# Fitting a nanobody to a helix and strand edge of acylphosphatase

A surface where a helix lies beside an exposed β-strand poses a mixed chemical problem. The strand offers backbone hydrogen bonds, the seam beside it is greasy, and the helix carries both acidic and basic side chains. A nanobody (VHH) faced such a surface on a bacterial acylphosphatase.

Target sequence: MMQTLQINVKGKVQGVTYRETTRRKAVTLGLTGTVENLNNGDVLIIATGEQDILEGFVRWCHKGPQLASVSDVSFTEIPIRQFTGFSIKK

Starting nanobody: QVQLVESGGGLVQAGGSLRLSCAASESIPSIKSMGWFRQAPGPEREFVATIATILNITYYRNSVKGRFTISRDNAKNTVYLQMNNMKPEDTAVYYCAAFERILASSASEVSYWGQGTQVTVSS

Modelled complex:
């Protein structure tokens, strides 16, 4: 079952290769969507894919790249959106 | 065998706040998240929010995001739902629920239910 999640990542997550590592991970998993830095220091991810793949991806978001220090991952389900790939927004 | 015990329900004015608690009688390794559903008159139980049992990963119904906050005290096997800026449409029986996966929001996926606590928001 395909879903779209809006994922908000808090912590030391900007300036630590989080967006680039997220894009790479999402592409490897066959997910589509976007990742962007927010002005409040968070990272926002929109990801579309199969439920089981998304569950693993959300767990990975709490890990992040080695330099990141993630304190919280929160998400909601939003209406399904299709993307042509996985890109960094800025 | 695990029992989920809710507390903190009651009557609140619109715009007010309540905090619900759910204490689990024991920790079960197969349970991956705990959280809350609610049931208003008529429709079926509606997913509200969950928190993973190990990592700080939270899942919210979109309509409550920003108003409700779920949290966990690992030492007490307890999850909390802080409900702020409450509205009459939040009136419902709130049920604690436990799931065997993080990305679950269907009532049919719930492994354990609490008995429910009434929350009433007056205008």
């Amino acid at each position: 079952m395909m879903q779209t999640l809006q994922i908000n990542v808090k912590g030391k997550v900007q300036g630590v290769t989080y967006r680039e590592t997220t894009r790479r991970k999402a592409v490897t998993l066959g997910l589509t969507g976007t990742v962007e830095n927010l002005n409040n220091g968070d990272v926002l991810i929109i990801a579309t894919g199969e439920q089981d793949i998304l569950e693993g991806f959300v767990r990975w978001c709490h890990k992040g790249p080695q330099l990141a220090s993630v304190s919280d991952v929160s998400f909601t389900e939003i209406p399904i959106r299709q993307f042509t790939g996985f890109s960094i927004k800025k | 065998q695990v029992q989920l015990v809710e507390s903190g329900g009651g009557l609140v004015q619109a715009g007010g706040s309540l905090r619900l608690s759910c204490a689990a009688s024991e920790s079960i390794p197969s349970i991956k998240s705990m959280g809350w559903f609610r049931q208003a008159p008529g429709p079926e139980r509606e997913f509200v929010a969950t928190i993973a049992t190990i990592l700080n990963i939270t899942y919210y119904r979109n309509s409550v995001k920003g108003r409700f906050t779920i949290s966990r005290d690992n030492a007490k096997n307890t999850v909390y739902l802080q409900m702020n800026n409450m509205k009459p449409e939040d009136t419902a029986v709130y049920y604690c629920a436990a799931f065997e996966r993080i990305l679950a929001s269907s009532a049919s996926e719930v492994s354990y239910w609490g008995q429910g606590t009434q929350v009433t928001v007056s205008s």

All structures and binding outcomes here were predicted by computer, not measured. Residues are numbered sequentially along each chain, not by an antibody scheme.

In the starting model, binder N56, T58 and Y60 paired backbone to backbone with target V73 and F75, while CDR3 lay against the helix around target E55. Each mutant was made from the template, the best design so far, and replaced it only if predicted to bind better.

## 1. Position 102

The first mutation was I to P at position 102, in CDR3. The isoleucine had touched target R59 and F75, and its backbone had hydrogen-bonded to target E55. On the matter of this proline, predicted binding suffered badly.

The mutant could not be placed reliably on the target. Proline lacks an amide hydrogen and restricts the backbone, so it may have broken the hydrogen bond and distorted the loop.

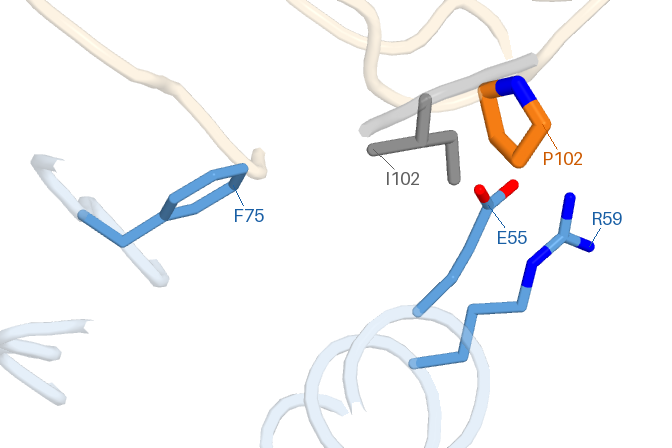
I to P at position 102, overlaid on the template's pose, with the old side chain gray, the new one orange, and target E55, R59 and F75 blue. Only one of the repeated predictions is pictured each time, with dashes for its possible hydrogen bonds; the discussion ignores those that don't recur across predictions.

## 2. Position 59

In CDR2, Y to V at position 59 replaced a ring that had rested against target F75 and T76. The bottom line was much poorer predicted binding.

No dependable binding geometry emerged. A short, branched valine probably could not cover the strand as the flat ring had.

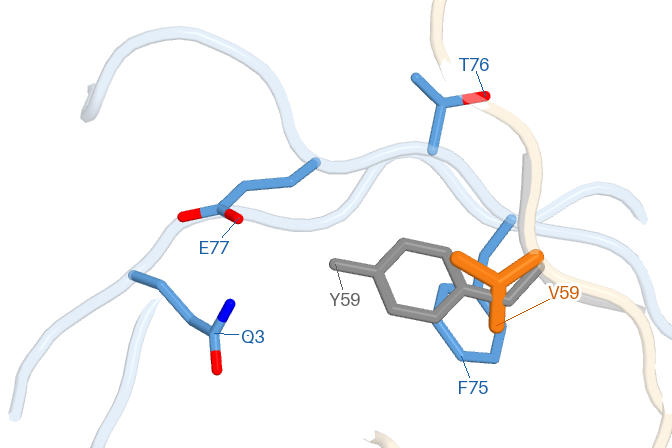
Y to V at position 59, with target Q3, F75, T76 and E77.

## 3. Position 59

Y to L at position 59 put a longer aliphatic side chain where tyrosine had met target F75 and T76. This mutant was expected to bind far more weakly than the template.

Leucine reached the same residues, but binder I57 lost target V73, and binder L103 lost its backbone hydrogen bond to target E55. Greasiness alone seemed insufficient, and the ring's shape may have helped seat the rest of the interface.

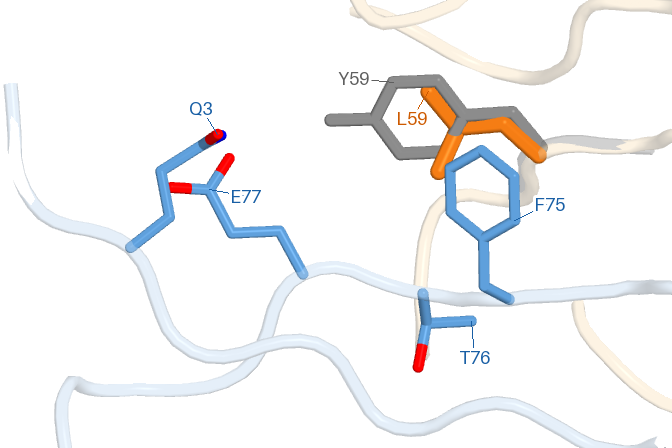
Y to L at position 59, with target Q3, F75, T76 and E77.

## 4. Positions 57, 59 and 102

This mutant combined I to F at position 57, Y to H at position 59 and I to L at position 102. Binder I57 had nestled among target V58, H62, V73 and F75, the tyrosine against target F75 and T76, and binder I102 against target R59 and F75. Computed scoring placed it far below the template.

The model found no convincing complex. Crowding by phenylalanine or the polarity of histidine could have contributed, but the effects could not be separated.

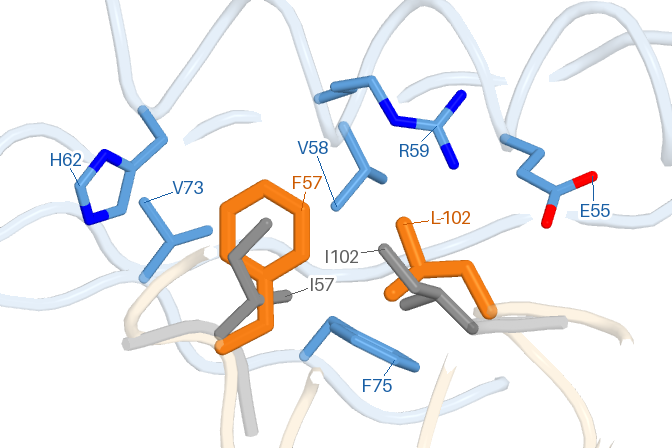
I to F at position 57 and I to L at position 102, with target E55, V58, R59, H62, V73 and F75.

## 5. Position 57

I to G at position 57 removed the side chain lying among target V58, H62, V73 and F75. With this mutation, modelled binding suffered severely.

Glycine only grazed target F75, and the nanobody shifted. Binder N56 lost hydrogen bonds to target H62, S71 and V73, binder L55 met target V58 and R59, and binder K32 approached the like charge of that arginine. The isoleucine had probably anchored CDR2 between helix and strand.

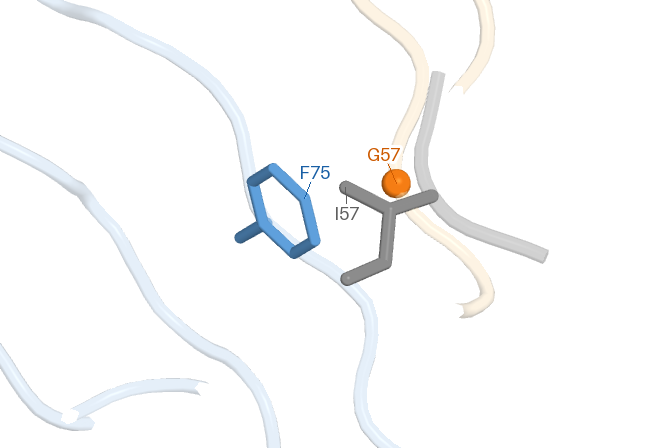
I to G at position 57 near target F75, with the old binder overlaid on the new pose.

## 6. Positions 55, 56 and 103

The mutations were L to H at position 55, N to L at position 56 and L to Q at position 103. Binder L55 had touched target H62, and binder N56 had hydrogen-bonded to target H62, S71, D72 and V73. Binder L103 had sat among target L5, Q51, L54, E55 and F75. The upshot was far poorer predicted binding.

The nanobody's placement became uncertain. Losing a polar side chain at the strand and adding one to a largely greasy hollow were both plausible causes.

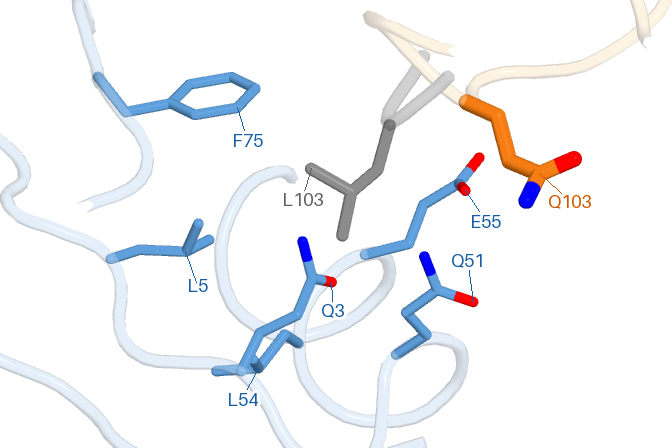
L to Q at position 103, overlaid on the template's pose, with target Q3, L5, Q51, L54, E55 and F75.

## 7. Positions 59, 101 and 103

Y to D at position 59 came with R to K at position 101 and L to G at position 103. The tyrosine had covered target F75 and T76, the arginine had formed salt bridges with target D52 and E55, and the leucine had filled the hollow by target L5 and L54. The mutant was predicted to show much weaker binding than the template.

No trustworthy pose resulted. Lysine kept the positive charge, so the loss of nonpolar surface at the other positions seemed the likelier cause.

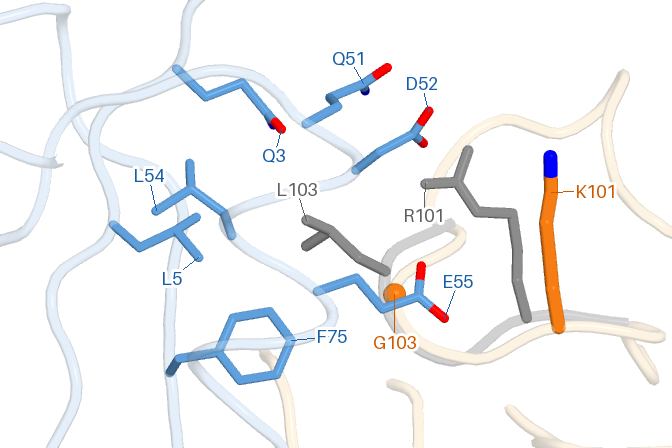
L to G at position 103 and R to K at position 101, overlaid on the template's pose, with target L5, Q51, D52, L54, E55 and F75.

## 8. Positions 28 and 54

I to D at position 28, in CDR1, and I to K at position 54, in CDR2, replaced residues that had no consistent contact with the target. Scoring of the modelled complex placed the mutant above the template.

Neither new residue held a contact either, so the interface did not explain the gain. Both mutations were carried forward in the new template.

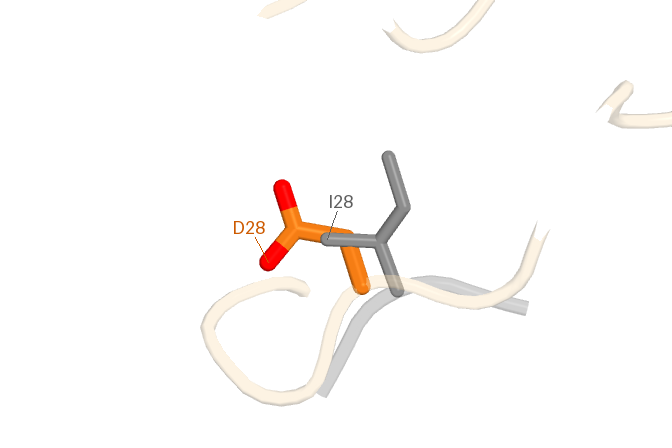
I to D at position 28, with no target residue near enough to draw.

## 9. Positions 57 and 102

I to L at position 57 and I to L at position 102 changed branching without changing size. The former isoleucine had touched target V58, H62, V73 and F75, and the latter target E55, R59 and F75. As for predicted binding, it suffered greatly.

Neither leucine reached target F75. Binder L102 also left target R59 and leaned on target E55, while binder Y59 gained target E77. Side-chain shape apparently mattered around the target's phenylalanine, though either mutation could have dominated.

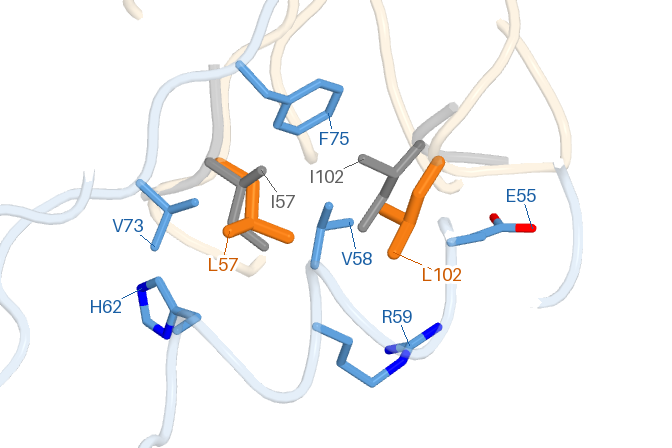
I to L at positions 57 and 102, with target E55, V58, R59, H62, V73 and F75.

## 10. Positions 59, 101 and 102

This mutant carried Y to W at position 59, R to S at position 101 and I to N at position 102. On the target, the tyrosine had met F75 and T76, the arginine Q51, D52 and E55, and the isoleucine E55, R59 and F75. The net result was much poorer computed binding.

With no settled pose, the cause stayed open. A bulkier ring, a lost charge and a polar replacement for isoleucine could each have played a part.

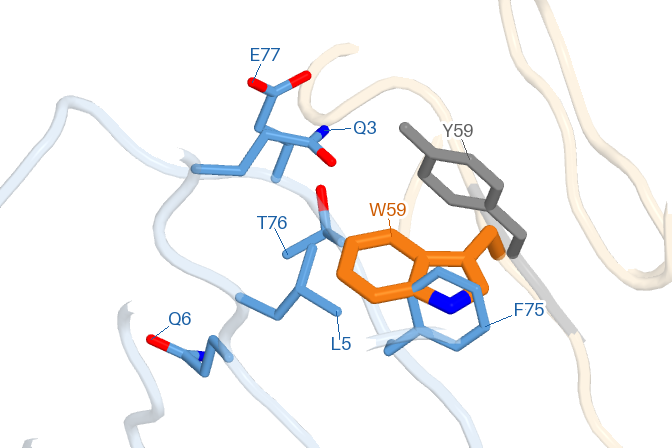
Y to W at position 59, overlaid on the template's pose, with target Q3, L5, Q6, F75, T76 and E77.

## 11. Positions 55, 57 and 103

L to F at position 55, I to V at position 57 and L to I at position 103 kept each site hydrophobic. The old residues had lain, respectively, against target H62, in the helix–strand seam and in the hollow by target L5. Far weaker binding than the template's was predicted.

Phenylalanine still met target H62, but binder V57 fell short of target V58, and binder I103 no longer reached target L5. Despite added contacts from binder T58 and I102, the greasy recesses were probably less well filled.

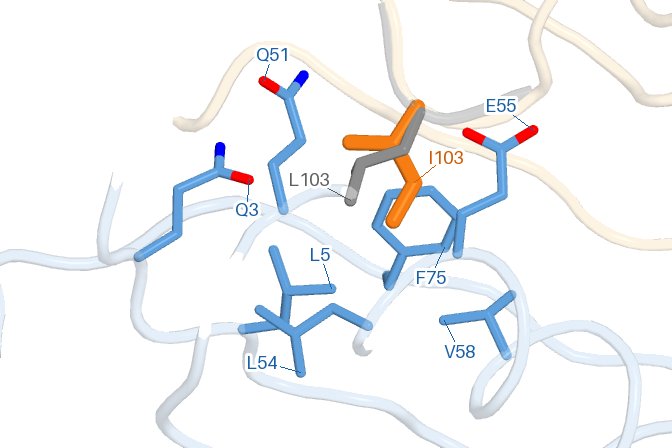
L to I at position 103, with target L5, Q51, L54, E55, V58 and F75.

## 12. Positions 55, 59 and 102

L to P at position 55 accompanied Y to S at position 59 and I to H at position 102. On the target, the leucine had touched H62, the tyrosine F75 and T76, and the isoleucine E55, R59 and F75. Computed scoring put the mutant below the template.

Proline touched target R59 and H62, serine hydrogen-bonded to the backbone of target F75, and histidine added a hydrogen bond to target E55. However, binder N56 lost its bonds to target S71 and V73. The new contacts may have partly offset the missing ring and looser strand pairing.

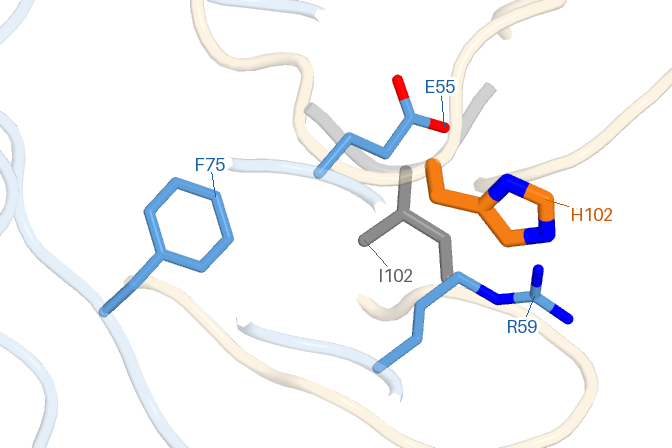
I to H at position 102, with target E55, R59 and F75.

## 13. Position 32

K to D at position 32 reversed the charge of a CDR1 residue that had only brushed target R59. On the matter of this reversal, predicted binding improved.

The aspartate formed a salt bridge with target R59, probably turning mild repulsion into attraction. Even a glancing contact could thus be worth changing when it brought like charges together. Binder D32 joined the template.

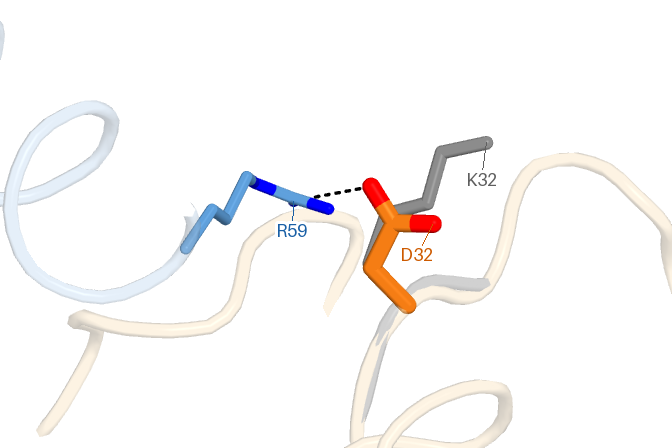
K to D at position 32, with target R59.

## 14. Positions 55, 59 and 99

The mutations were L to E at position 55, Y to F at position 59 and F to L at position 99. Binder L55 had touched target H62, binder Y59 had covered target F75 and T76, and binder F99 had made no lasting contact. The bottom line was improved predicted binding, and all three entered the template.

Binder E55 stayed against target H62 and added a salt bridge to target R59, which binder I57 now touched too. Binder F59 kept the ring's contacts, binder L99 made no steady ones, and binder L103 lost its backbone bond to target E55. The salt bridge was a plausible source of the gain, but no mutant isolated it.

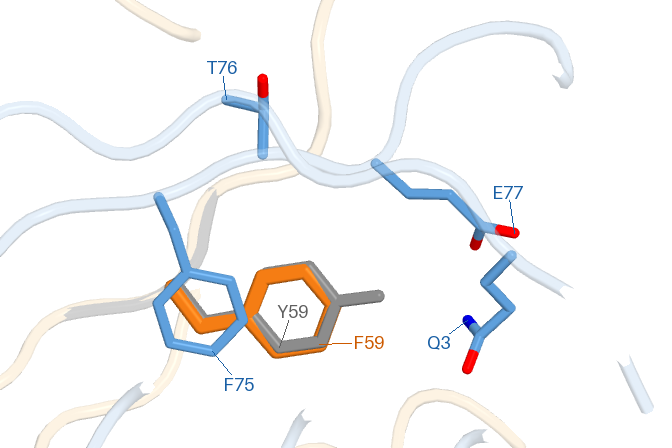
Y to F at position 59, with target Q3, F75, T76 and E77.

## 15. Positions 56, 59 and 101

N to L at position 56 was combined with F to V at position 59 and R to H at position 101. On the target, the asparagine had bonded to H62, S71, D72 and V73, the ring had covered F75 and T76, and the arginine had engaged Q51, D52 and E55. The mutant was expected to bind much more weakly than the template.

Leucine kept the bonds made by its backbone but lost those to target S71 and D72. Valine lost target T76, and histidine scarcely reached target E55. Contacts gained elsewhere apparently did not compensate. Valine, already costly in mutant 2, was a likely contributor.

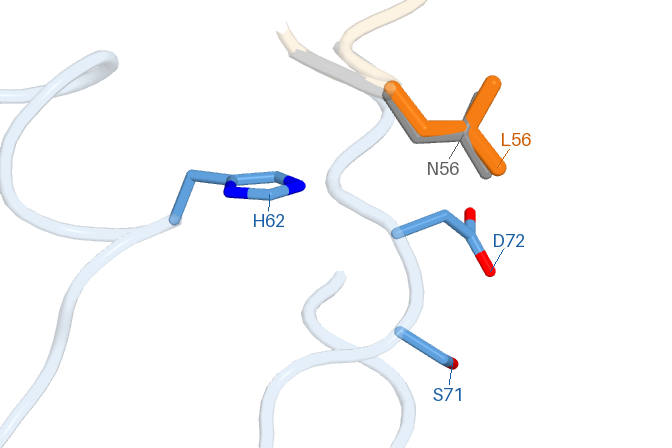
N to L at position 56, with target H62, S71 and D72.

## 16. Positions 32 and 59

D to R at position 32 and F to W at position 59 replaced a salt-bridge partner of target R59 and the ring over target F75 and T76. Scoring placed the mutant's predicted binding far below the template's.

Binder R32 now set a positive charge beside target R59, and tryptophan kept target F75 but lost T76. Binder N62 and L103 gained hydrogen bonds, but repulsion, an oversized ring or both probably outweighed them.

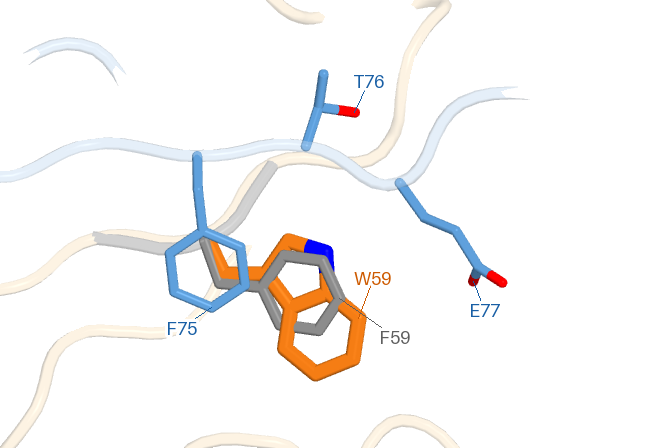
F to W at position 59, with target F75, T76 and E77.

## 17. Position 57

I to F at position 57 enlarged the residue surrounded by target V58, R59, H62, V73 and F75. With this mutation, modelled binding suffered heavily.

Phenylalanine touched all the same residues. Yet binder E55 lost its salt bridge to target R59, and binder N56 lost hydrogen bonds to target H62 and D72. The larger ring probably pushed its neighbours out of register.

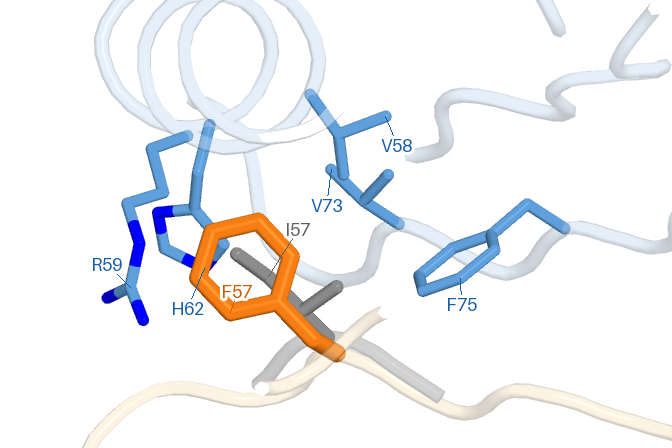
I to F at position 57, with target V58, R59, H62, V73 and F75.

## 18. Positions 55 and 103

E to D at position 55 shortened the acid touching target R59 and H62, while L to I at position 103 reshaped the residue among target L5, Q51, L54, E55 and F75. The upshot was poorer predicted binding.

Both new residues kept those partners and added backbone hydrogen bonds, but binder N56 lost its bonds to target H62, S71 and D72. The shorter acid may have tugged CDR2 out of place, although the isoleucine could also have been responsible.

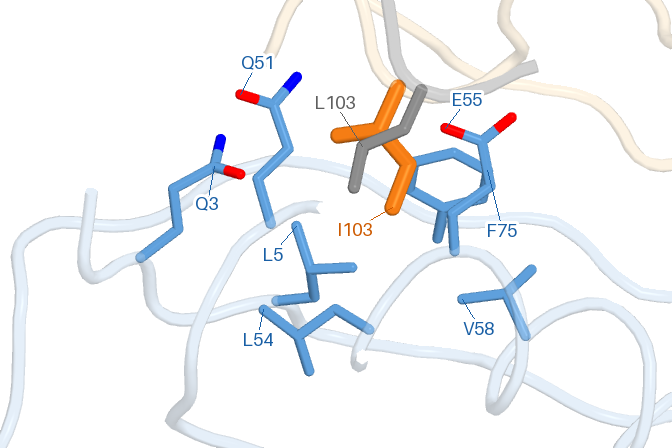
L to I at position 103, with target L5, Q51, L54, E55, V58 and F75.

## 19. Position 101

R to H at position 101 replaced an arginine that had lain against target Q51 and formed salt bridges with target D52 and E55. The mutant was predicted to bind about on par with the template, which was retained.

Histidine only skimmed target E55. The salt bridges apparently added little, perhaps because pairing charges costs them some of their contact with water. This suggested that mutant 15 had suffered mainly from its other mutations.

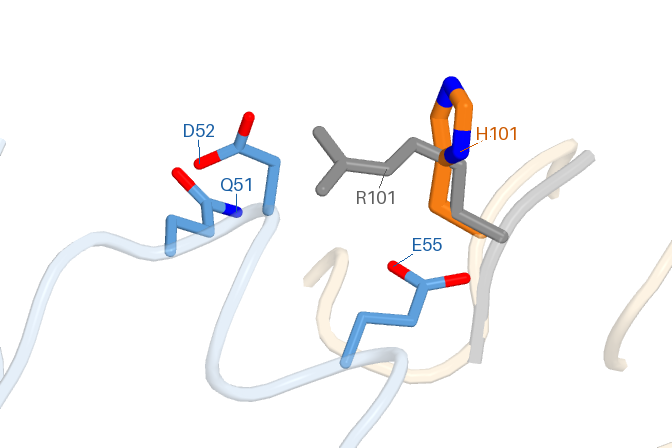
R to H at position 101, with target Q51, D52 and E55.

## What the predictions favored

Mutant 14 was the best design overall, with a confidently modelled interface and far better predicted binding than the start. It carried I to D at position 28, K to D at position 32, I to K at position 54, L to E at position 55, Y to F at position 59 and F to L at position 99.

Final nanobody: QVQLVESGGGLVQAGGSLRLSCAASESDPSIDSMGWFRQAPGPEREFVATIATKENITFYRNSVKGRFTISRDNAKNTVYLQMNNMKPEDTAVYYCAALERILASSASEVSYWGQGTQVTVSS

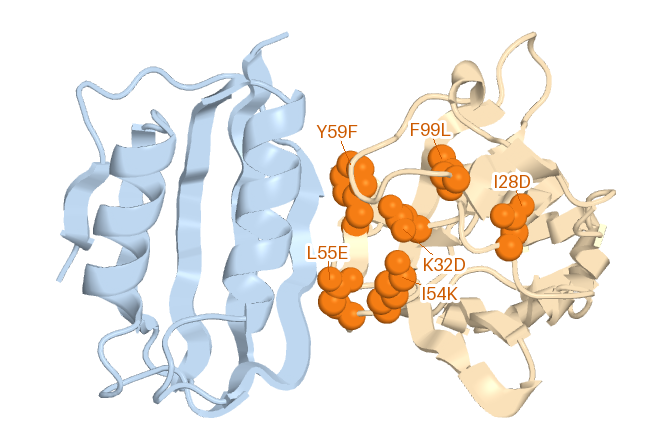
The whole final complex, with the target pale blue, the binder pale orange and side chains that differ from the start as orange spheres.

The predictions favored a binder that paired its backbone with the target's strand through positions 56, 58 and 60 and fitted closely around target F75. That meant isoleucine at binder position 57 and phenylalanine or tyrosine at 59. Asparagine at 56, isoleucine at 102 and leucine at 103 also appeared worth keeping, though most of that evidence came from combined mutations.

Near target R59, the predictions favored negative charge: aspartate at binder position 32 and, less certainly, glutamate at 55. Binder position 101 was more forgiving, accepting histidine despite the lost salt bridges.

The changes to avoid in the binder were shrinking or enlarging residue 57, replacing the ring at 59 with an aliphatic side chain, putting proline at 102 and placing positive charge at 32. Tryptophan at 59 and polar or tiny residues at 103 appeared only in disfavored combinations. At the greasy centre of this site, the predictions favored matching shape over hydrophobicity alone.